# Mutating a nanobody against an actinomycete polyketide cyclase

The target is a polyketide cyclase / dehydrase and lipid transport protein from Actinomycetes, or possibly one domain of it.

Target sequence: MTALDLADDTFVVAPPKVLAKRLGEQAFWRKCWPQVSLDSYQDRGLEGRRWYVNGEVTGSAELWLEPYGDGTVVHLFLRADPAPDKAKPRTVDKLRKRYTIALKDAVVGLKLELEAGRPPGVGRKG

Starting nanobody, numbered sequentially along the chain: QVQLQESGGGLVQPGGSLRLSCAASGRTISDYYASWFRQAPGKEREFVAVAFGPSGRTFYADSVQGRFTVSRDDAKNTVYLQMNSLKPEDTAVYYCAIGRYVGRGRLDYYWGQGTQVTVSA

The predicted pose of the binder on its target:
């Protein structure tokens, strides 16, 4: 439906409460997608959050936190469109790729911080 | 097999600088996340910085933001950590690690042996 319709799920060894706090902070989203602002319109507590998204693209984003095992699966969604003068297929493809990579990187960065590099299961120094 | 070798640690005065290097062998690091962690005596290991390969993006722990710079030279298969404005609180063993997203949100790391950084008057 929208030009950008992306989803990311990442397992983080952290409780939903910690993730809800960190993913609710504007600082996280400024690092993740600096070309847009996210304005929270629904705080679902430990279940997640929804935002209006404005800027380089316009639409909505959603967080859903799924408790799972010893951690949480972090589900993140973006459904947004660029301005009409940026809606050409090649431009849209570049935007989709950039926003997808940026989201994965930001969530992996948060994962690294919260897990302090501890892998689930055993890893040896290489 | 992947091997990581850190170098550049040592003793430095507060306010000083050090540059850590981490040379990787056994695999090219171009597709890997390259990161630094540190562990001070009696404390848990903590994240310091990460350099993402494909995107070129970097992230830092709040405690080092603005003072440390992580970088990589994929042609030399090497990761760097430039540490400026060092404080006694930065004293720790610094570990280089590289990892790759393996699906379903799991991230595996290969670790170096660590290099000691001591910030003392």
């Amino acid at each position: 439906m929208t030009a950008l319709d992306l989803a990311d799920d990442t397992f983080v060894v952290a409780p939903p409460k910690v993730l809800a706090k960190r993913l609710g902070e504007q600082a996280f989203w400024r690092k993740c997608w600096p070309q847009v602002s996210l304005d929270s319109y629904q705080d679902r507590g430990l279940e997640g959050r929804r935002w209006y998204v404005n800027g380089e693209v316009t639409g909505s984003a959603e967080l859903w936190l799924e408790p799972y095992g010893d951690g949480t699966v972090v589900h993140l969604f973006l459904r947004a469109d660029p301005a009409p003068d940026k809606a050409k297929p090649r431009t849209v493809d570049k935007l989709r790729k950039r926003y997808t990579i940026a989201l994965k990187d930001a969530v992996v960065g948060l994962k690294l911080e919260l897990e302090a590099g501890r892998p689930p299961g055993v890893g040896r120094k290489g | 097999q992947v091997q990581l070798q850190e170098s550049g640690g040592g003793l430095v005065q507060p306010g000083g600088s050090l540059r850590l290097s981490c040379a990787a062998s056994g695999r090219t690091i171009s597709d890997y996340y390259a990161s630094w962690f540190r562990q001070a005596p009696g404390k848990e290991r903590e994240f310091v910085a990460v350099a993402f390969g494909p995107s070129g993006r970097t992230f830092y722990a709040d405690s080092v933001q603005g003072r440390f710079t992580v970088s990589r030279d994929d042609a030399k298969n090497t990761v760097y950590l430039q540490m400026n404005s060092l404080k006694p609180e930065d004293t720790a063993v610094y570990y280089c690690a590289i990892g790759r997203y393996v699906g379903r949100g799991r991230l595996d790391y290969y670790w170096g042996q660590g290099t000691q950084v001591t910030v003392s008057a």

Every structure and binding effect described here is computed, not measured.

## Mutant 1

The starting nanobody is the first parent, meaning the best design so far. Its CDR2 residue F52 packs against the target's D105 and V108. What does F52H do?

Prediction: The mutant comes out far behind, with no reliable pose. Histidine is smaller and more polar, and probably covers the hydrophobic V108 poorly.

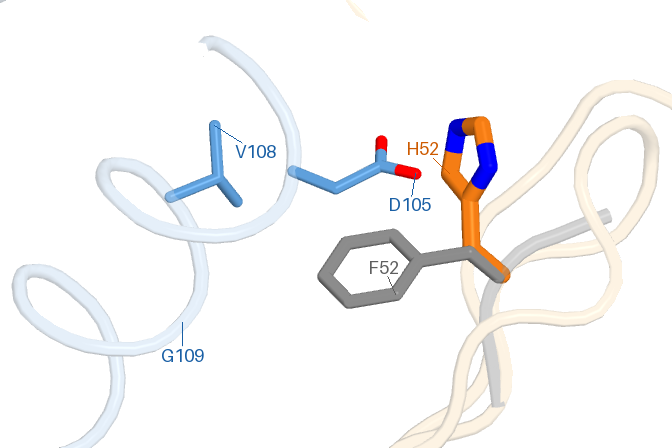
F52H laid onto the parent's pose near target D105, V108 and G109, with the old side chain gray, the new one orange and target residues blue. Here and below, any dashes link polar atoms that lie close in one sampled model; the text follows the consensus of the predictions, so the two can differ.

## Mutant 2

R57 in CDR2 hydrogen-bonds to the backbone of target K31. How does R57E fare?

Prediction: It is much less likely to bind, by the model. E57 only grazes target D105. Binder R106 gains target F11, but F37 loses G117 and F59 loses D105 and A106. Glutamate cannot donate the hydrogen bond and may be repelled by D105.

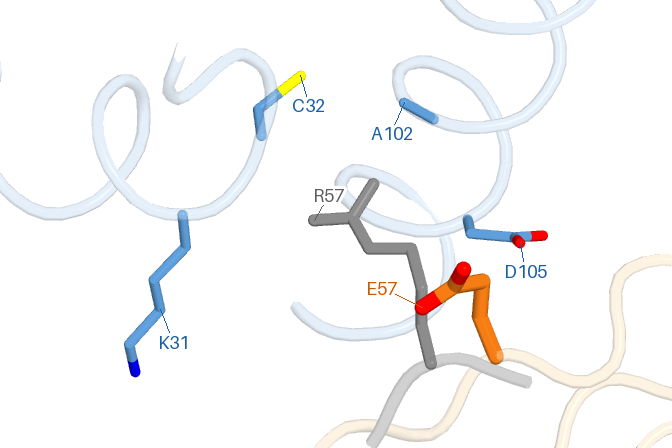
R57E with target K31, C32, A102 and D105.

## Mutant 3

Y33 in CDR1 rests on target V108, F52 on D105 and V108, and Y109 in CDR3 on L112. What follows from Y33K/F52K/Y109N?

Prediction: Binding is predicted to weaken sharply, and no dependable pose emerges. Charged and polar groups probably suit this hydrophobic patch badly, though no single mutation can be blamed.

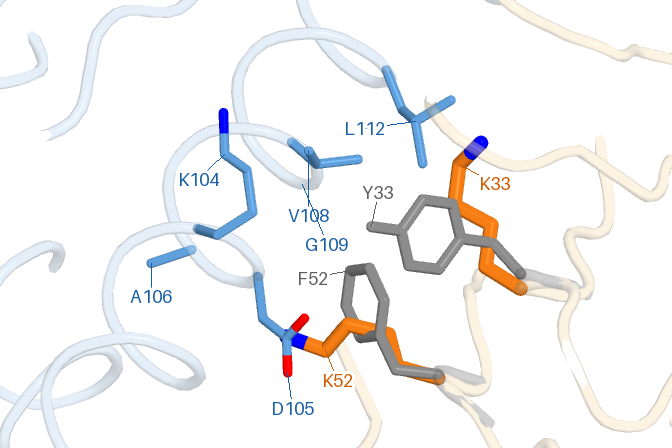
Y33K and F52K laid onto the parent's pose, near target D105, V108 and L112.

## Mutant 4

Y33 and F52 share target V108, while Y101 in CDR3 packs against target K104. What about Y33A/F52G/Y101Q?

Prediction: This mutant falls far behind the parent and cannot be placed with confidence. Removing the rings together plausibly strips away too much packing surface.

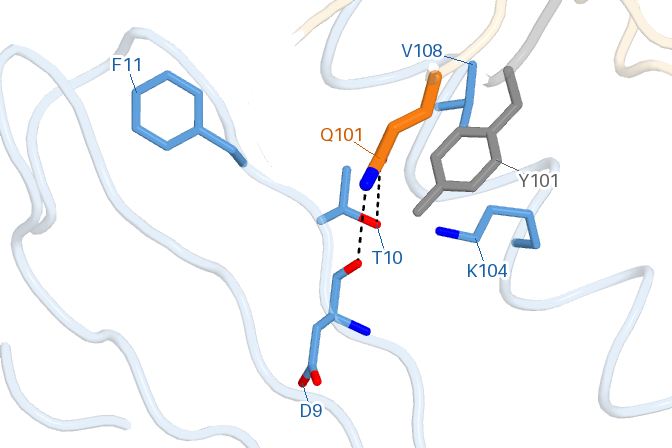
Y101Q with target D9, F11, K104 and V108.

## Mutant 5

V50 in CDR2 sits against target L112. What is the effect of V50F?

Prediction: The mutant is predicted to bind far worse, and its pose is uncertain. Both side chains are hydrophobic, so the likely problem is size: a ring may not fit where valine does.

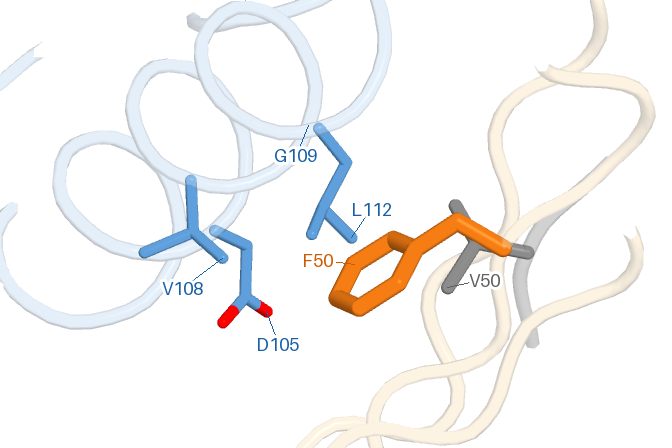
V50F with target D105, V108, G109 and L112.

## Mutant 6

The ring of Y33 lies on target V108. How does Y33L compare?

Prediction: It comes out behind. L33 scarcely reaches V108, although binder R106 picks up target F11. Leucine keeps the hydrophobic character but seems to lack tyrosine's reach.

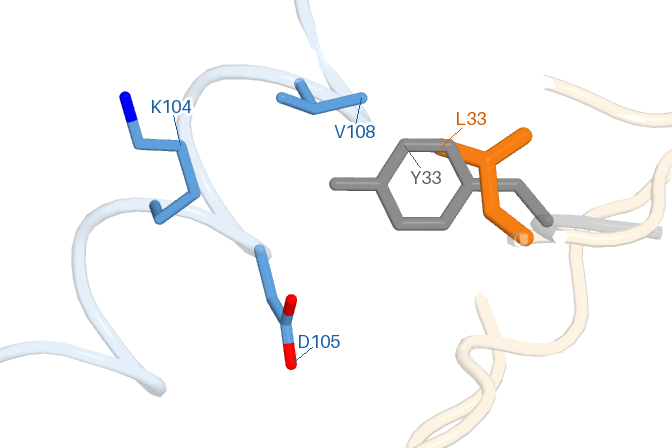
Y33L with target K104, D105 and V108.

## Mutant 7

F59 in CDR2 covers the target's helical residues D105, A106 and G109. What happens with F59T?

Prediction: The mutation is predicted to weaken binding. T59 makes no lasting contact. Binder R57 trades its hydrogen bond to K31 for packing and a salt bridge with D105, and Y101 hydrogen-bonds to the backbone of target D9. These gains apparently cannot replace a ring lying over small helix residues.

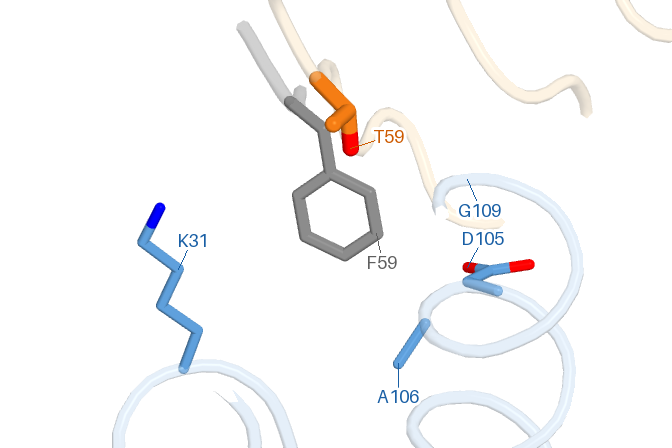
F59T with target K31, D105, A106 and G109.

## Mutant 8

Consider F52E, which changes the ring that meets target D105 and V108 to an acid. What results?

Prediction: Binding is far less likely, by the model, which settles on no clear pose. A carboxylate probably suits neither the like charge of D105 nor the nonpolar V108.

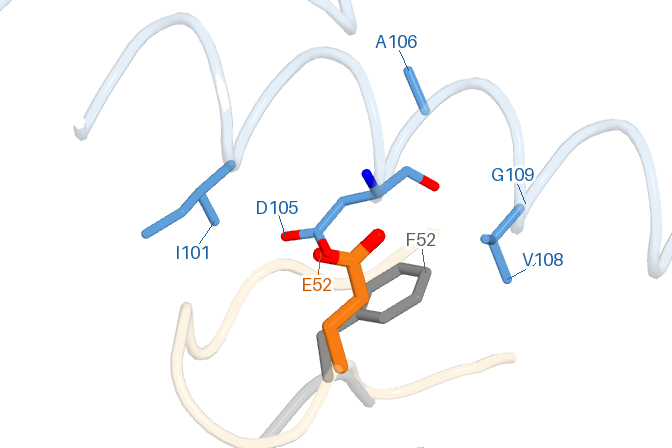
F52E laid onto the parent's pose, near target D105, V108 and G109.

## Mutant 9

In CDR2, F52 packs on target D105 and V108, and S55 hydrogen-bonds to D105. Y109 contacts target L112. Where does F52N/S55R/Y109L land?

Prediction: It lands far behind, without a trustworthy pose. Arginine could in principle pair with D105, but any benefit is hidden. Given the earlier single mutants, losing F52 may be enough to explain the result.

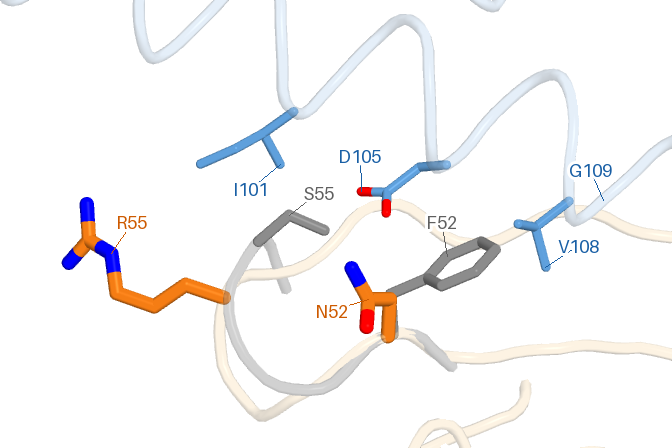
F52N and S55R laid onto the parent's pose, near target I101, D105 and V108.

## Mutant 10

G105 in the binder's CDR3 brushes target F11 and K111, F52 meets D105 and V108, and Y109 meets L112. What does F52Y/G105Y/Y109R bring?

Prediction: Much weaker binding is predicted, with no convincing placement. The added hydroxyl, the bulk replacing glycine or the charge near L112 could each be responsible, so tyrosine at 52 cannot be judged separately.

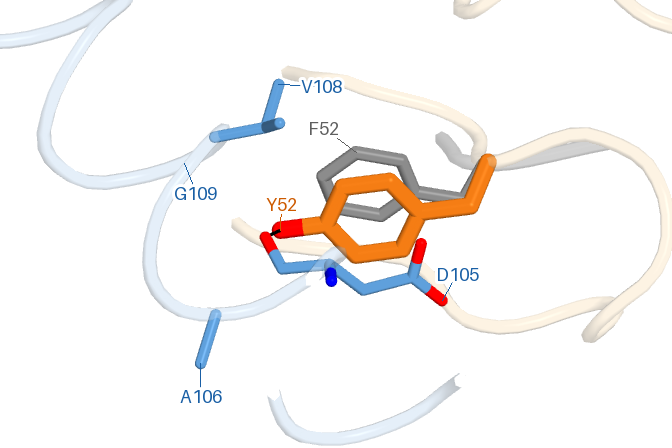
F52Y with target D105, A106, V108 and G109.

## Mutant 11

F52I offers target D105 and V108 a branched hydrocarbon in place of the ring they touch. How does it do?

Prediction: It is predicted to bind much worse and has no well-defined pose. Hydrophobicity alone seems insufficient. Together with F52H and F52E, this suggests a need for a flat, nonpolar ring.

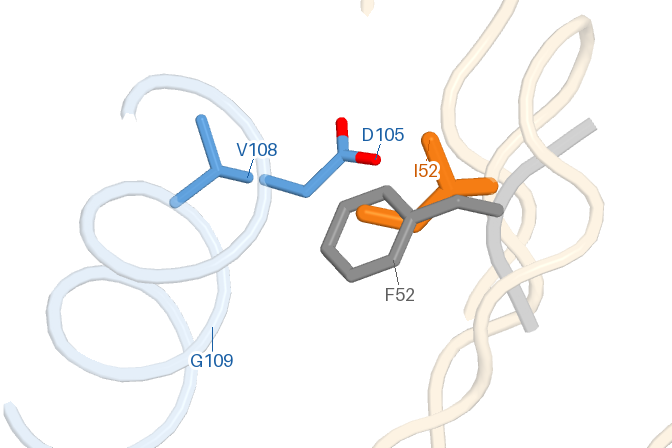
F52I with target D105, V108 and G109.

## Mutant 12

G53 in CDR2 has no stable target contact. In CDR3, Y101 packs on target K104, and R104 grazes target D9 and F11. What comes of G53D/Y101E/R104L?

Prediction: The mutant comes out far ahead and becomes the parent. D53 and E101 make no persistent contact, and L104 only brushes F11, but the pose shifts. Binder R57 now packs on target I101 and forms a salt bridge with D105, while framework R45 hydrogen-bonds to the backbone of G117. The S55–D105 and R57–K31 hydrogen bonds disappear, as does F59's packing on D105. The new residues' contacts do not explain the gain. It may come from the altered pose, and no one mutation can take the credit.

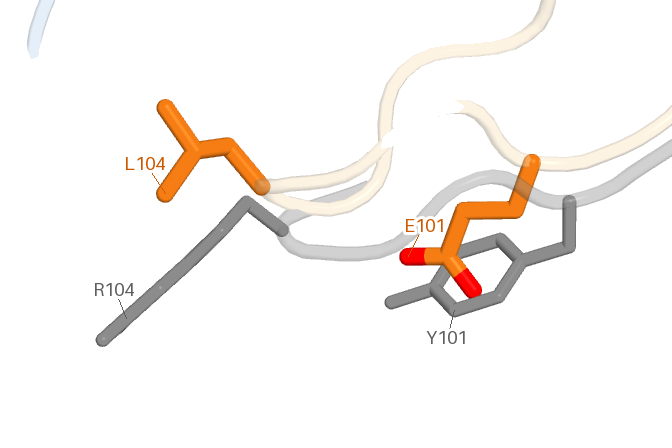
Y101E and R104L, with the old binder laid onto the new pose and no target residue close enough to draw.

## Mutant 13

G99 in CDR3 has no regular contact with the target. What does G99S change?

Prediction: It is predicted to strengthen binding, and this mutant becomes the parent. S99 lightly touches target L112, and binder F59 gains packing on target K31. Serine may fill a small gap or steady the loop, though so light a contact leaves the cause uncertain.

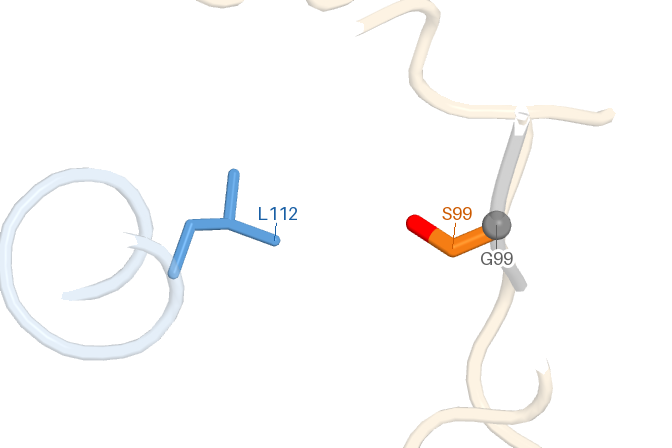
G99S with target L112.

## Mutant 14

R57 now packs on target I101 and D105, forming a salt bridge with the latter. F59 covers K31, A106, G109 and L110, and L107 in CDR3 meets K111 and L112. How does R57E/F59Y/L107Q fare?

Prediction: It drops far behind the parent. The pose moves: E57 merely grazes D105, Y59 keeps only K31 and G109, and Q107 keeps only K111. Charge reversal is a likely contributor, since R57E alone also fared badly, but the lost hydrophobic packing may matter too.

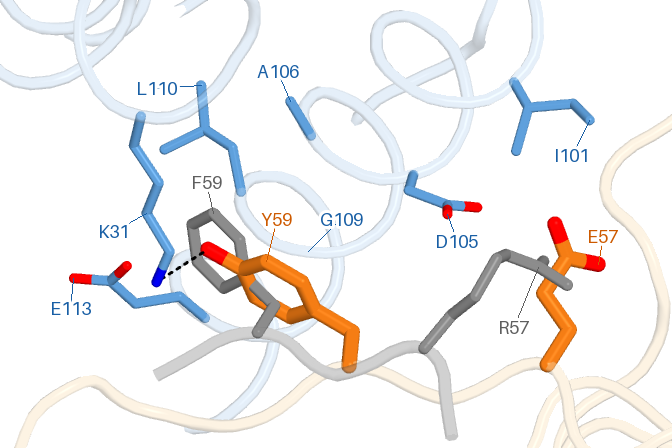
F59Y and R57E with target K31, I101, D105, A106, G109 and L110.

## Mutant 15

Y33 packs on target V108, L104 brushes F11, and L107 lies against K111 and L112. What is the outcome of Y33A/L104I/L107F?

Prediction: The mutant is far less likely to bind, by the model. A33 and I104 have no sustained contact, and F59 loses target L110. F107 adds V108 to its contacts and binder Y109 gains L112, evidently without compensating. Losing Y33 is a plausible cause, given Y33L, but is not isolated here.

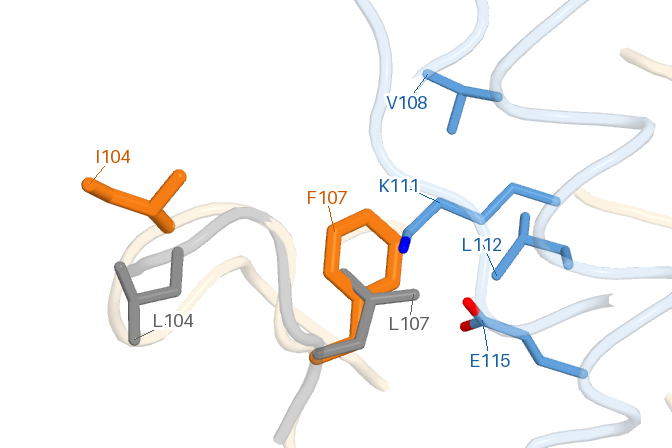
L107F and L104I with target V108, K111, L112 and E115.

## The resulting design

The best design is mutant 13, carrying G53D/G99S/Y101E/R104L. It is predicted to bind far better than the start, with a confidently modelled interface.

Final sequence: QVQLQESGGGLVQPGGSLRLSCAASGRTISDYYASWFRQAPGKEREFVAVAFDPSGRTFYADSVQGRFTVSRDDAKNTVYLQMNSLKPEDTAVYYCAISREVGLGRLDYYWGQGTQVTVSA

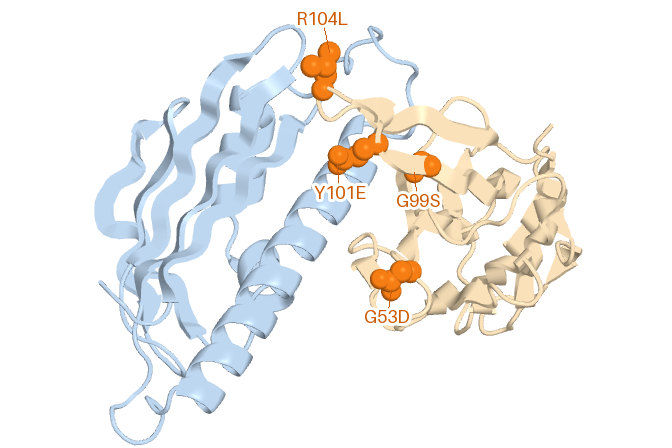
The final complex, with the target pale blue, the binder pale orange and side chains that differ from the start as orange spheres.

## What the target wants

The predictions favor hydrophobic cover for the target's helical face from D105 to L112. On the binder, that means phenylalanine at 52 and tyrosine at 33 against V108, phenylalanine at 59 over A106, G109 and L110, and a compact valine at 50 against L112. F47 and L107 also pack on L112. Arginine is favored at 57, where it pairs with target D105.

Other contacts in the final model were never tested alone. Binder F37, R45, Y109 and W111 meet the target's A116–G117 loop. Binder Y60 and D62 engage K31, the backbone of G105 bonds to K111, and R106 packs on F11 and pairs with D70.

The gains come from positions with little direct contact in the final pose: D53, E101 and L104 as a set, then S99. The predictions argue against replacing F52, shrinking Y33 or F59, enlarging V50 to a ring, or placing an acid at 52 or 57 beside target D105.